# Mutations at a modelled nanobody interface with a Nitriliruptor protein

The starting design is a 126-residue nanobody (VHH) modelled against a pyridoxamine 5'-phosphate oxidase family protein from Nitriliruptor sp. It sits on the target mainly through its third complementarity-determining region (CDR3), with support from CDR1 and CDR2.

Target sequence: MMHRAARTDHARSRDLASARHLGSAAPRLPSRTPNEAGGMGRLSMTSAELDGFFHEERVLRLATLDDEGWPAVAPVWFVWFDGAFWVWNLERAKRTPRLRAGTRCAFTVDAGVEYVELRGASGRLRATFIAEQDVPHEVRTGFSRKYLHTDEPLQPADHHAWIRFDPLTMASWDFRKQAA

Starting design: EVQLQASGGGLVQAGGSLRLSCAASGRTSNTYVTAWFRQAPGKEREFVTAINLVDGSTSYTDSVKGRFTISRDNAKNTVYLEMNSLKPEDTAVYYCATVPPDGPVKVEEEDEYDYWGQGTQVTVSS

Residues are numbered sequentially along each chain, not by an antibody scheme. Binder P100, P101 and D102 gather around target W88, while binder P104 lies against target V59, P75, V76 and W77. Binder Y32 and V54 both meet L148 on a target helix. Binder D111 and E112 form salt bridges with target R7, as binder D114 does with target R92.

All structures here, and all gains, losses and unchanged outcomes, are estimated by computation rather than measured. Each design is built on the best design so far and compared with it, and its mutations are carried forward only if it ranks higher.

## Y to G at position 32

Binder Y32, in CDR1, rests against target W77 and L148. Replacing it with G is predicted to impair binding. The model finds no reliable pose, so new contacts cannot be assigned, but removing the ring probably leaves this hydrophobic patch uncovered.

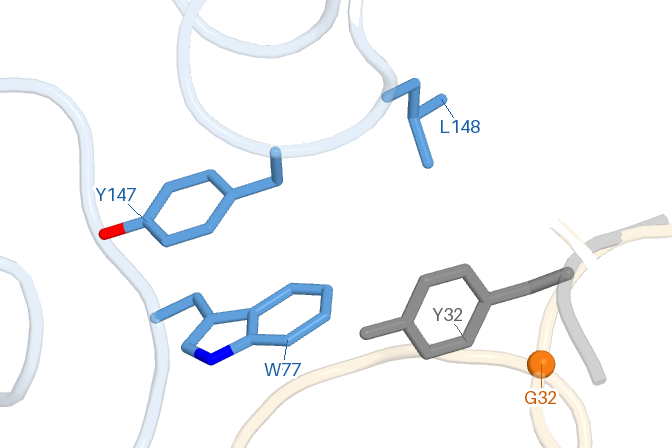
Y to G at position 32 near target W77, Y147 and L148, with the old side chain in gray, the new in orange and target residues in blue. Dashes in these pictures mark polar contacts in a single prediction; some don't hold up in repeat predictions, and the text doesn't count them.

## P to T at position 101 and D to I at position 102

Binder P101 touches target W88 and L148, while D102 touches target W88 and hydrogen bonds to H160. With T and I in their places, predicted binding is weaker and the placement is uncertain. Losing either the rigidity of proline or a hydrogen bond acceptor could be responsible.

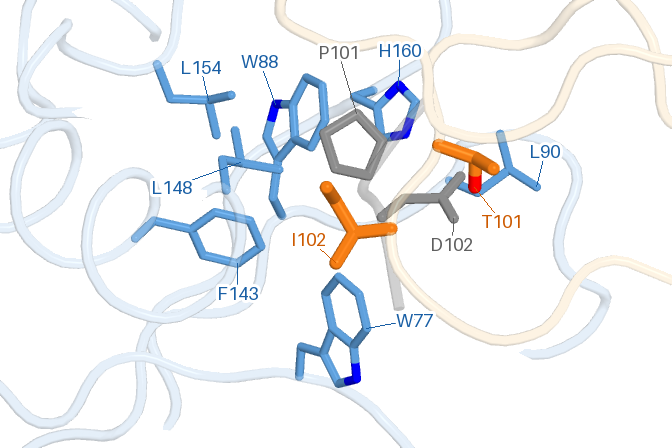
P to T at position 101 and D to I at position 102, with target residues including W88, L148 and H160.

## G to M at position 103 and E to W at position 112

Binder G103 only grazes target W77, and E112 forms a salt bridge with target R7. Mutating them to M and W is predicted to improve binding, and both mutations are carried forward.

In a shifted pose, M103 lies against target V59, P75 and W77, and the W112 backbone hydrogen bonds to target R92. Binder D102 loses its contacts with target W88 and H160. Added nonpolar packing may outweigh the losses, although this comparison cannot credit either mutation alone.

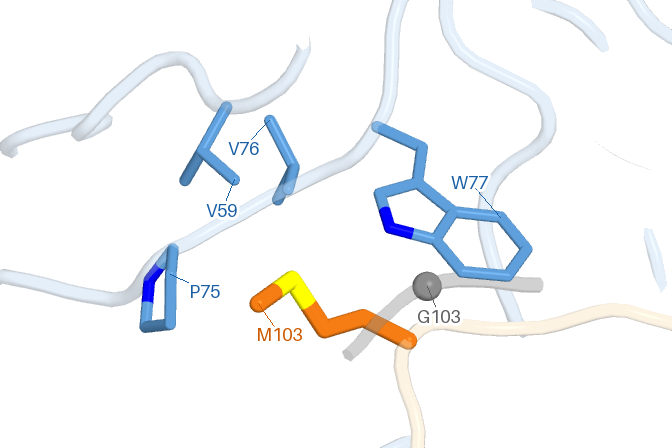
G to M at position 103, with target V59, P75, V76 and W77.

## Y to K at position 32

Binder Y32, still against target W77 and L148, becomes K. The design ranks far lower and has no dependable pose. A charged amine is costly to bury beside tryptophan and leucine, which may compound the loss of the ring.

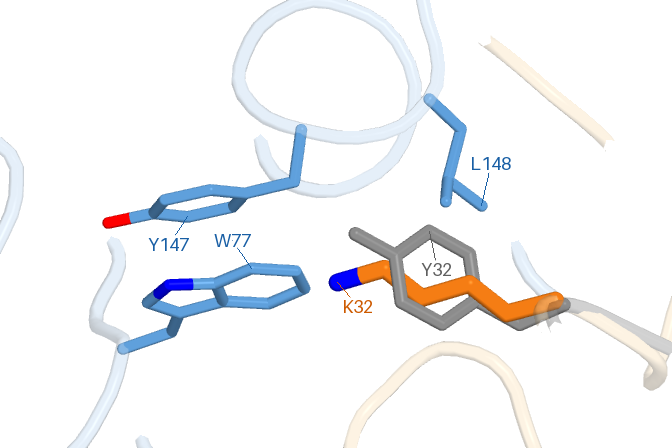
Y to K at position 32, overlaid on the earlier pose beside target W77, Y147 and L148.

## D to F at position 114

Binder D114 pairs with target R92 and also touches target H159. With F here, the nanobody is much less likely to bind, by the model. No convincing pose emerges. Phenylalanine cannot form the salt bridge, suggesting that this charge pair helps anchor CDR3.

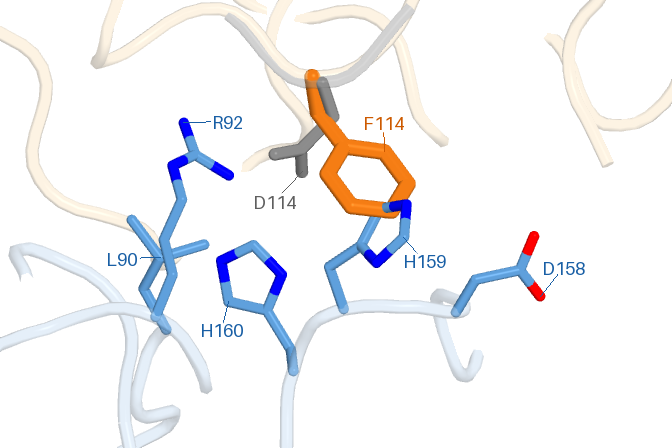
D to F at position 114, overlaid on the earlier pose with target residues including R92 and H159.

## M to A at position 103

Binder M103 contacts target V59, P75 and W77. Shortening it to A is predicted to be deleterious, and the pose becomes uncertain. Alanine may give up the packing of methionine without offering the backbone freedom of the original glycine.

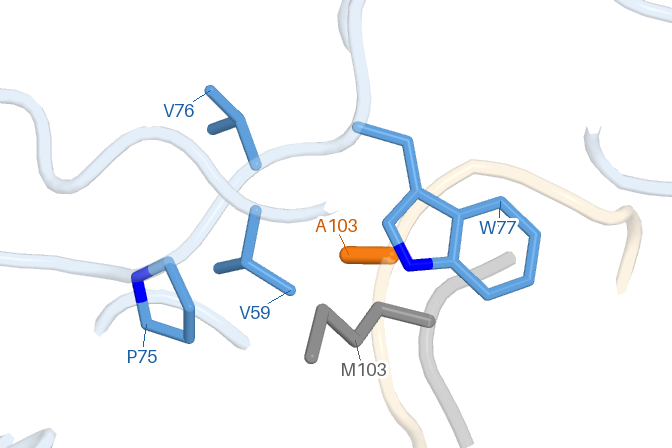
M to A at position 103, with target V59, P75, V76 and W77.

## P to E at position 100

Binder P100 sits against target W88, A157 and H160. Predicted binding is stronger with E, which joins M103 and W112 in the best design so far.

E100 contacts target A157, H159 and H160, hydrogen bonding to H160 and to the backbone of D158 and H159. Binder D102 and the P101 backbone also gain hydrogen bonds to target H160. Glutamate offers polar groups that proline lacks, and the resulting network appears to outweigh the nearby negative charge of target D158.

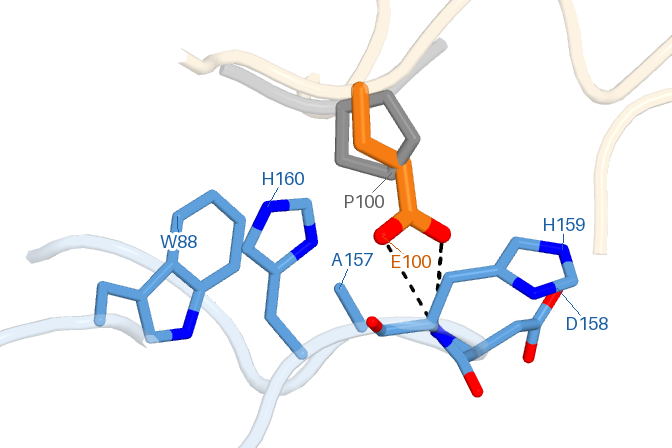
P to E at position 100, with target W88 and A157 through H160.

## W to E at position 112

Binder W112, whose backbone hydrogen bonds to target R92, returns to E. This is predicted to impair binding greatly, so W stays.

The backbone bond survives, and the local contacts do not explain the drop. Elsewhere, binder Y32 loses target L148 and E100 loses its packing with target A157 and H159, while binder N30 gains target W88, L154 and Q155. The effect may be indirect, through how the loops sit.

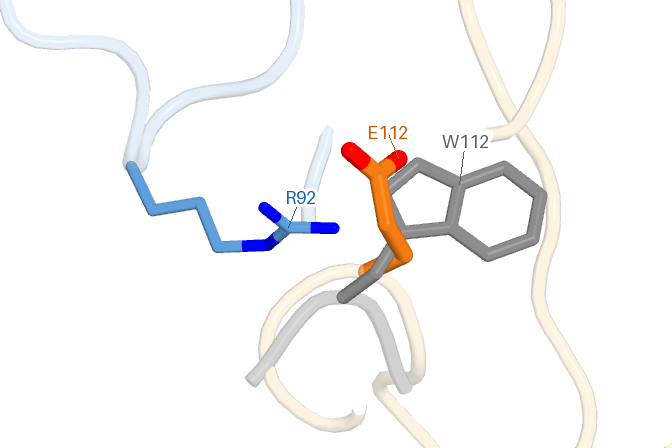
W to E at position 112, with target R92.

## M to G at position 103

Binder M103, lying against target V59, P75 and W77, returns to G. The design ranks higher and is kept, leaving E100 and W112 as the differences from the start.

G103 only brushes target P75, V76 and W77, and the pose moves. Binder N30 gains target W88 and L154, E100 exchanges packing with target A157 and H159 for W88, and Y32 loses target L148. Because alanine ranks below methionine, small size alone is an unlikely explanation. Glycine's flexibility may let the loop settle differently, particularly with E100 now present.

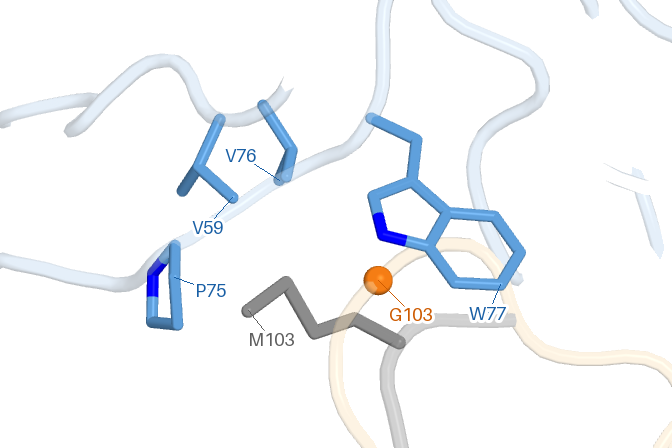
M to G at position 103, with target V59, P75, V76 and W77.

## R to I at position 27 and G to V at position 103

Binder R27 lightly contacts the target loop from Q155 to D158, and G103 skims target P75 through W77. Introducing I and V, respectively, weakens predicted binding.

In an altered pose, I27 meets target Q155 and V103 presses against target P75 through W77. Binder P101 trades target W77 for F143 and L148, N30 loses target W88, and E100 replaces its backbone hydrogen bond to target H160 with one from its side chain. Branched valine may constrain the loop despite the added packing, but its effect is not separable from that of I27.

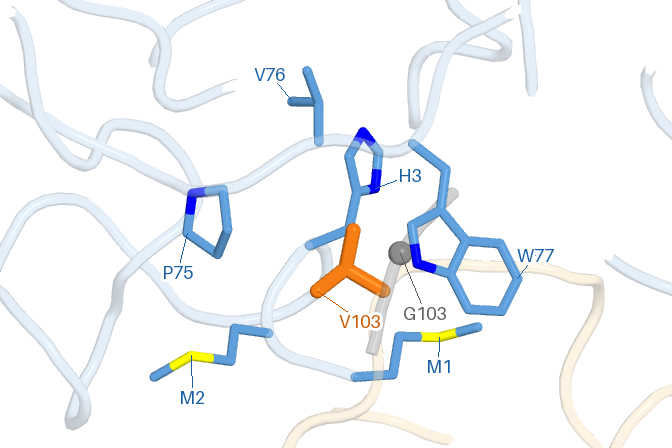
G to V at position 103, with the old binder overlaid on the new pose beside target M1 through H3 and P75 through W77.

## D to E at position 111

Binder D111 makes only marginal contact with target R92. Lengthening it to E is predicted to be neutral, and D is retained. E111 hydrogen bonds to target R92 through its backbone, so the longer side chain itself seems to add little.

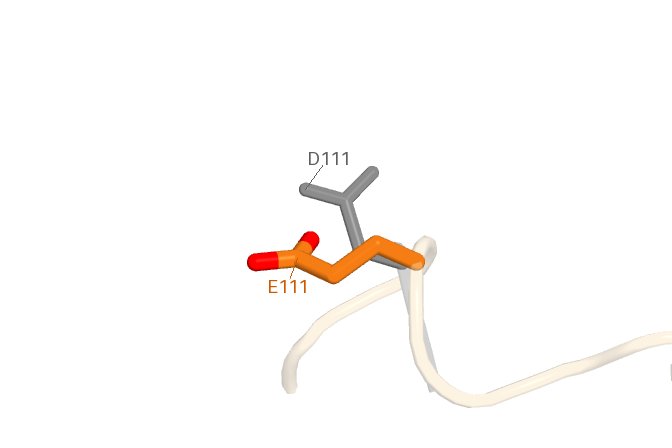
D to E at position 111, with no target residue near enough to draw.

## P to F at position 101

Binder P101 now rests on target W77. With F in its place, predicted binding is far weaker, and the model cannot place the nanobody reliably. The large ring may not fit here, or the loop may depend on proline to hold its shape.

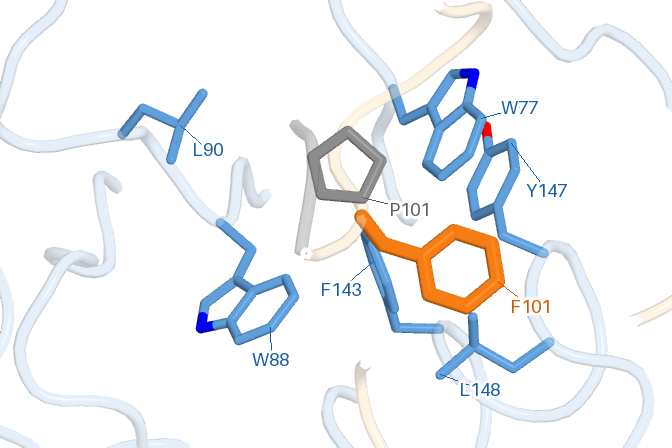
P to F at position 101, overlaid on the earlier pose with target residues including W77, W88 and F143.

## V to I at position 105 and W to E at position 112

Binder V105 has no consistent target contact, while the W112 backbone bonds to target R92. Changing them to I and E is predicted to be beneficial, and both mutations are kept.

I105 likewise lacks a steady contact and E112 keeps the backbone bond, so the contacts do not account for the gain. The earlier penalty for E112 arises alongside M103 and V105, suggesting that its effect depends on the rest of the loop. The contribution of I105 is not isolated.

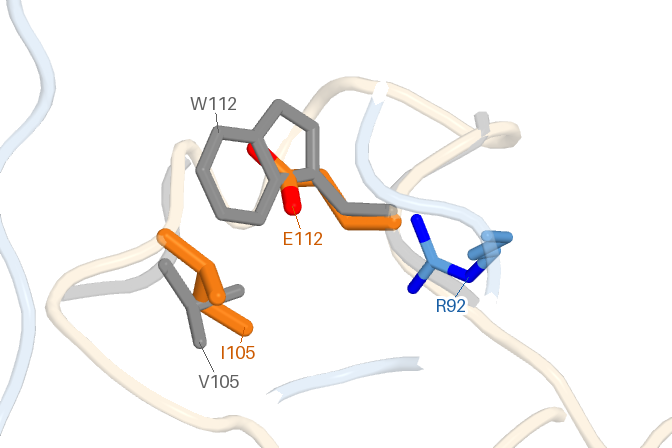
V to I at position 105 and W to E at position 112, with target R92.

## D to E at position 111, alongside I105 and E112

The backbone of binder D111 now hydrogen bonds to target R92. Mutation to E leaves predicted binding about the same, and D again stays. E111 scarcely reaches target R92, implying that this hydrogen bond matters little.

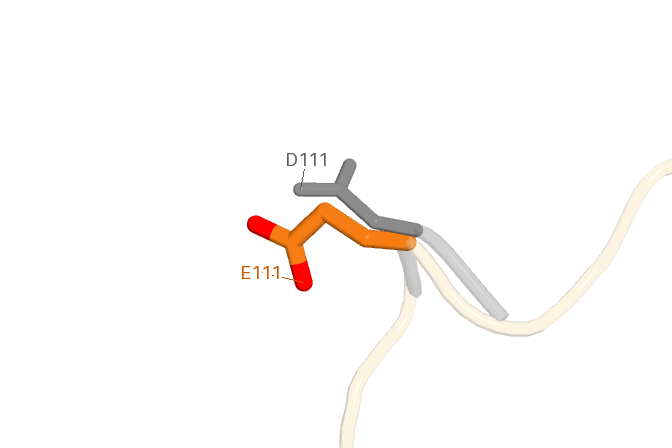
D to E at position 111, with no target residue within drawing range.

## G to R at position 103

Binder G103, in slight contact with target P75, V76 and W77, becomes R. By the model, this design is far less likely to bind. R103 comes close to target R92, and binder E112 loses its backbone hydrogen bond to that residue. Repulsion between the arginines is a plausible cause, along with lost flexibility.

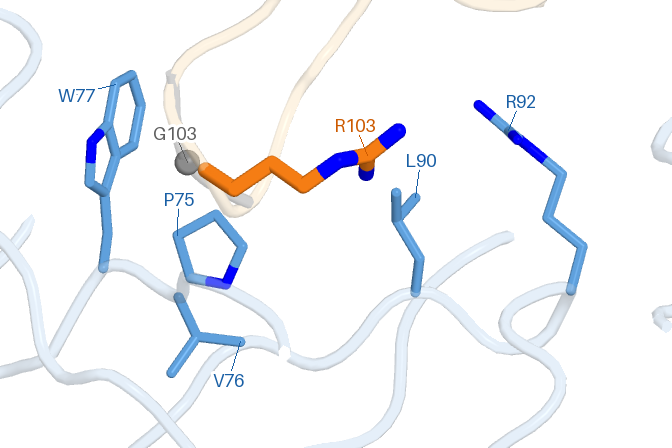
G to R at position 103, with the old binder overlaid on the new pose beside target P75 through W77, L90 and R92.

## V to A at position 33

Binder V33, next to Y32 in CDR1, makes no lasting target contact. Trimming it to A is predicted to improve binding, and the mutation is carried forward.

A33 has no steady contact either, but the pose adjusts: binder N30 gains target Q155 and Y32 regains target L148. The smaller side chain may act indirectly by letting CDR1 seat more closely.

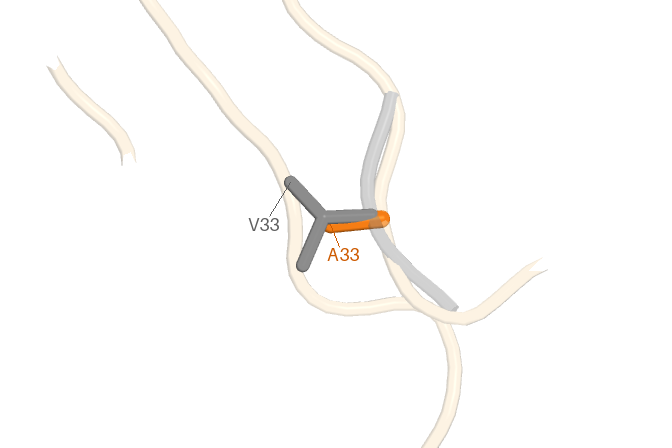
V to A at position 33, with the old binder overlaid on the new pose and no target residue near enough to draw.

## I to T at position 105

Binder I105 just reaches target R7. With T here, the design ranks about the same, and I is retained. T105 has no persistent target contact, consistent with a peripheral position that tolerates either side chain.

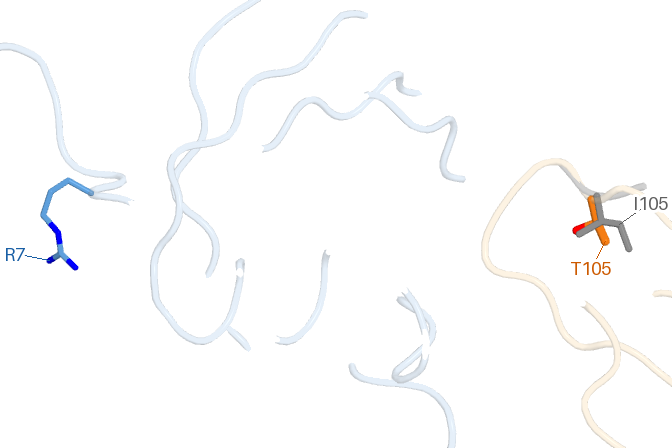
I to T at position 105, with target R7.

## Y to M at position 32

Binder Y32 again lies against target W77 and L148. Substituting M is predicted to impair binding. M32 keeps both contacts and adds target F143, while binder N30 loses its packing with target Q155. Together with the G and K designs, this suggests that tyrosine's flat, rigid ring supplies a fit that hydrophobicity alone does not.

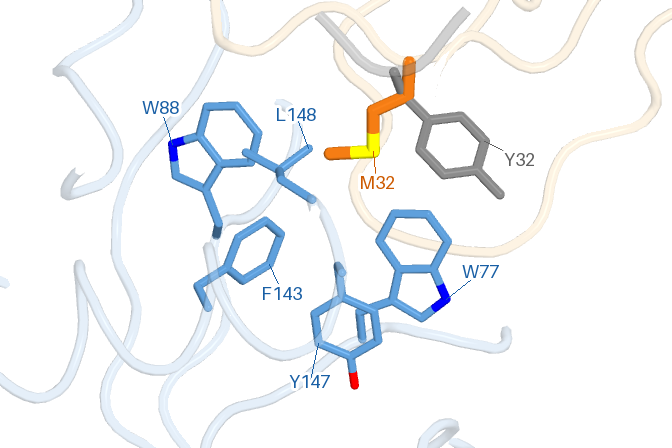
Y to M at position 32, with target W77, W88, F143, Y147 and L148.

## V to A at position 33, P to E at position 100 and V to I at position 105

The best design overall carries these three mutations. It ranks far higher than the starting design, and its interface is predicted with confidence.

Final design: EVQLQASGGGLVQAGGSLRLSCAASGRTSNTYATAWFRQAPGKEREFVTAINLVDGSTSYTDSVKGRFTISRDNAKNTVYLEMNSLKPEDTAVYYCATVEPDGPIKVEEEDEYDYWGQGTQVTVSS

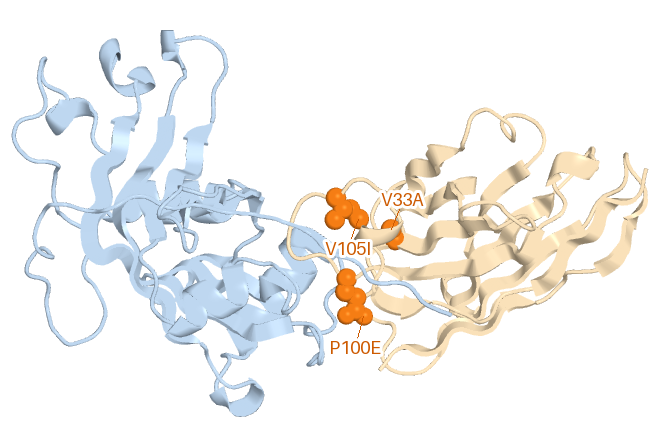
The whole final complex, with the target in pale blue, the binder in pale orange and side chains that differ from the start as orange spheres.

## What the predictions favor against this target

The predictions favor close nonpolar packing around target W77, supplied by binder Y32, P101 and P104, with Y32 and V54 covering target L148. Tyrosine is the preferred residue tried at position 32, and proline at 101. Glycine is preferred at 103 once E100 is present.

Acidic binder residues carry much of the polar interface. In the final model, E100 lies against target W88 and bonds through its backbone to target H160. D102 forms salt bridges with target R7 and R95, E112 with target R7, and D114 with target R92. In CDR1, R27 and N30 hydrogen bond to the backbone of target P156 and Q155, respectively, and a small residue at 33 appears to help that loop settle. Positions 105 and 111 tolerate the modest single mutations tried.

The predictions argue against replacing the ring at binder position 32, adding bulk at 101, placing a positive charge at 103 near target R92, or removing the acid at 114. Additional contacts do not guarantee stronger predicted binding, and a choice at 103 or 112 is best reassessed whenever the rest of CDR3 changes.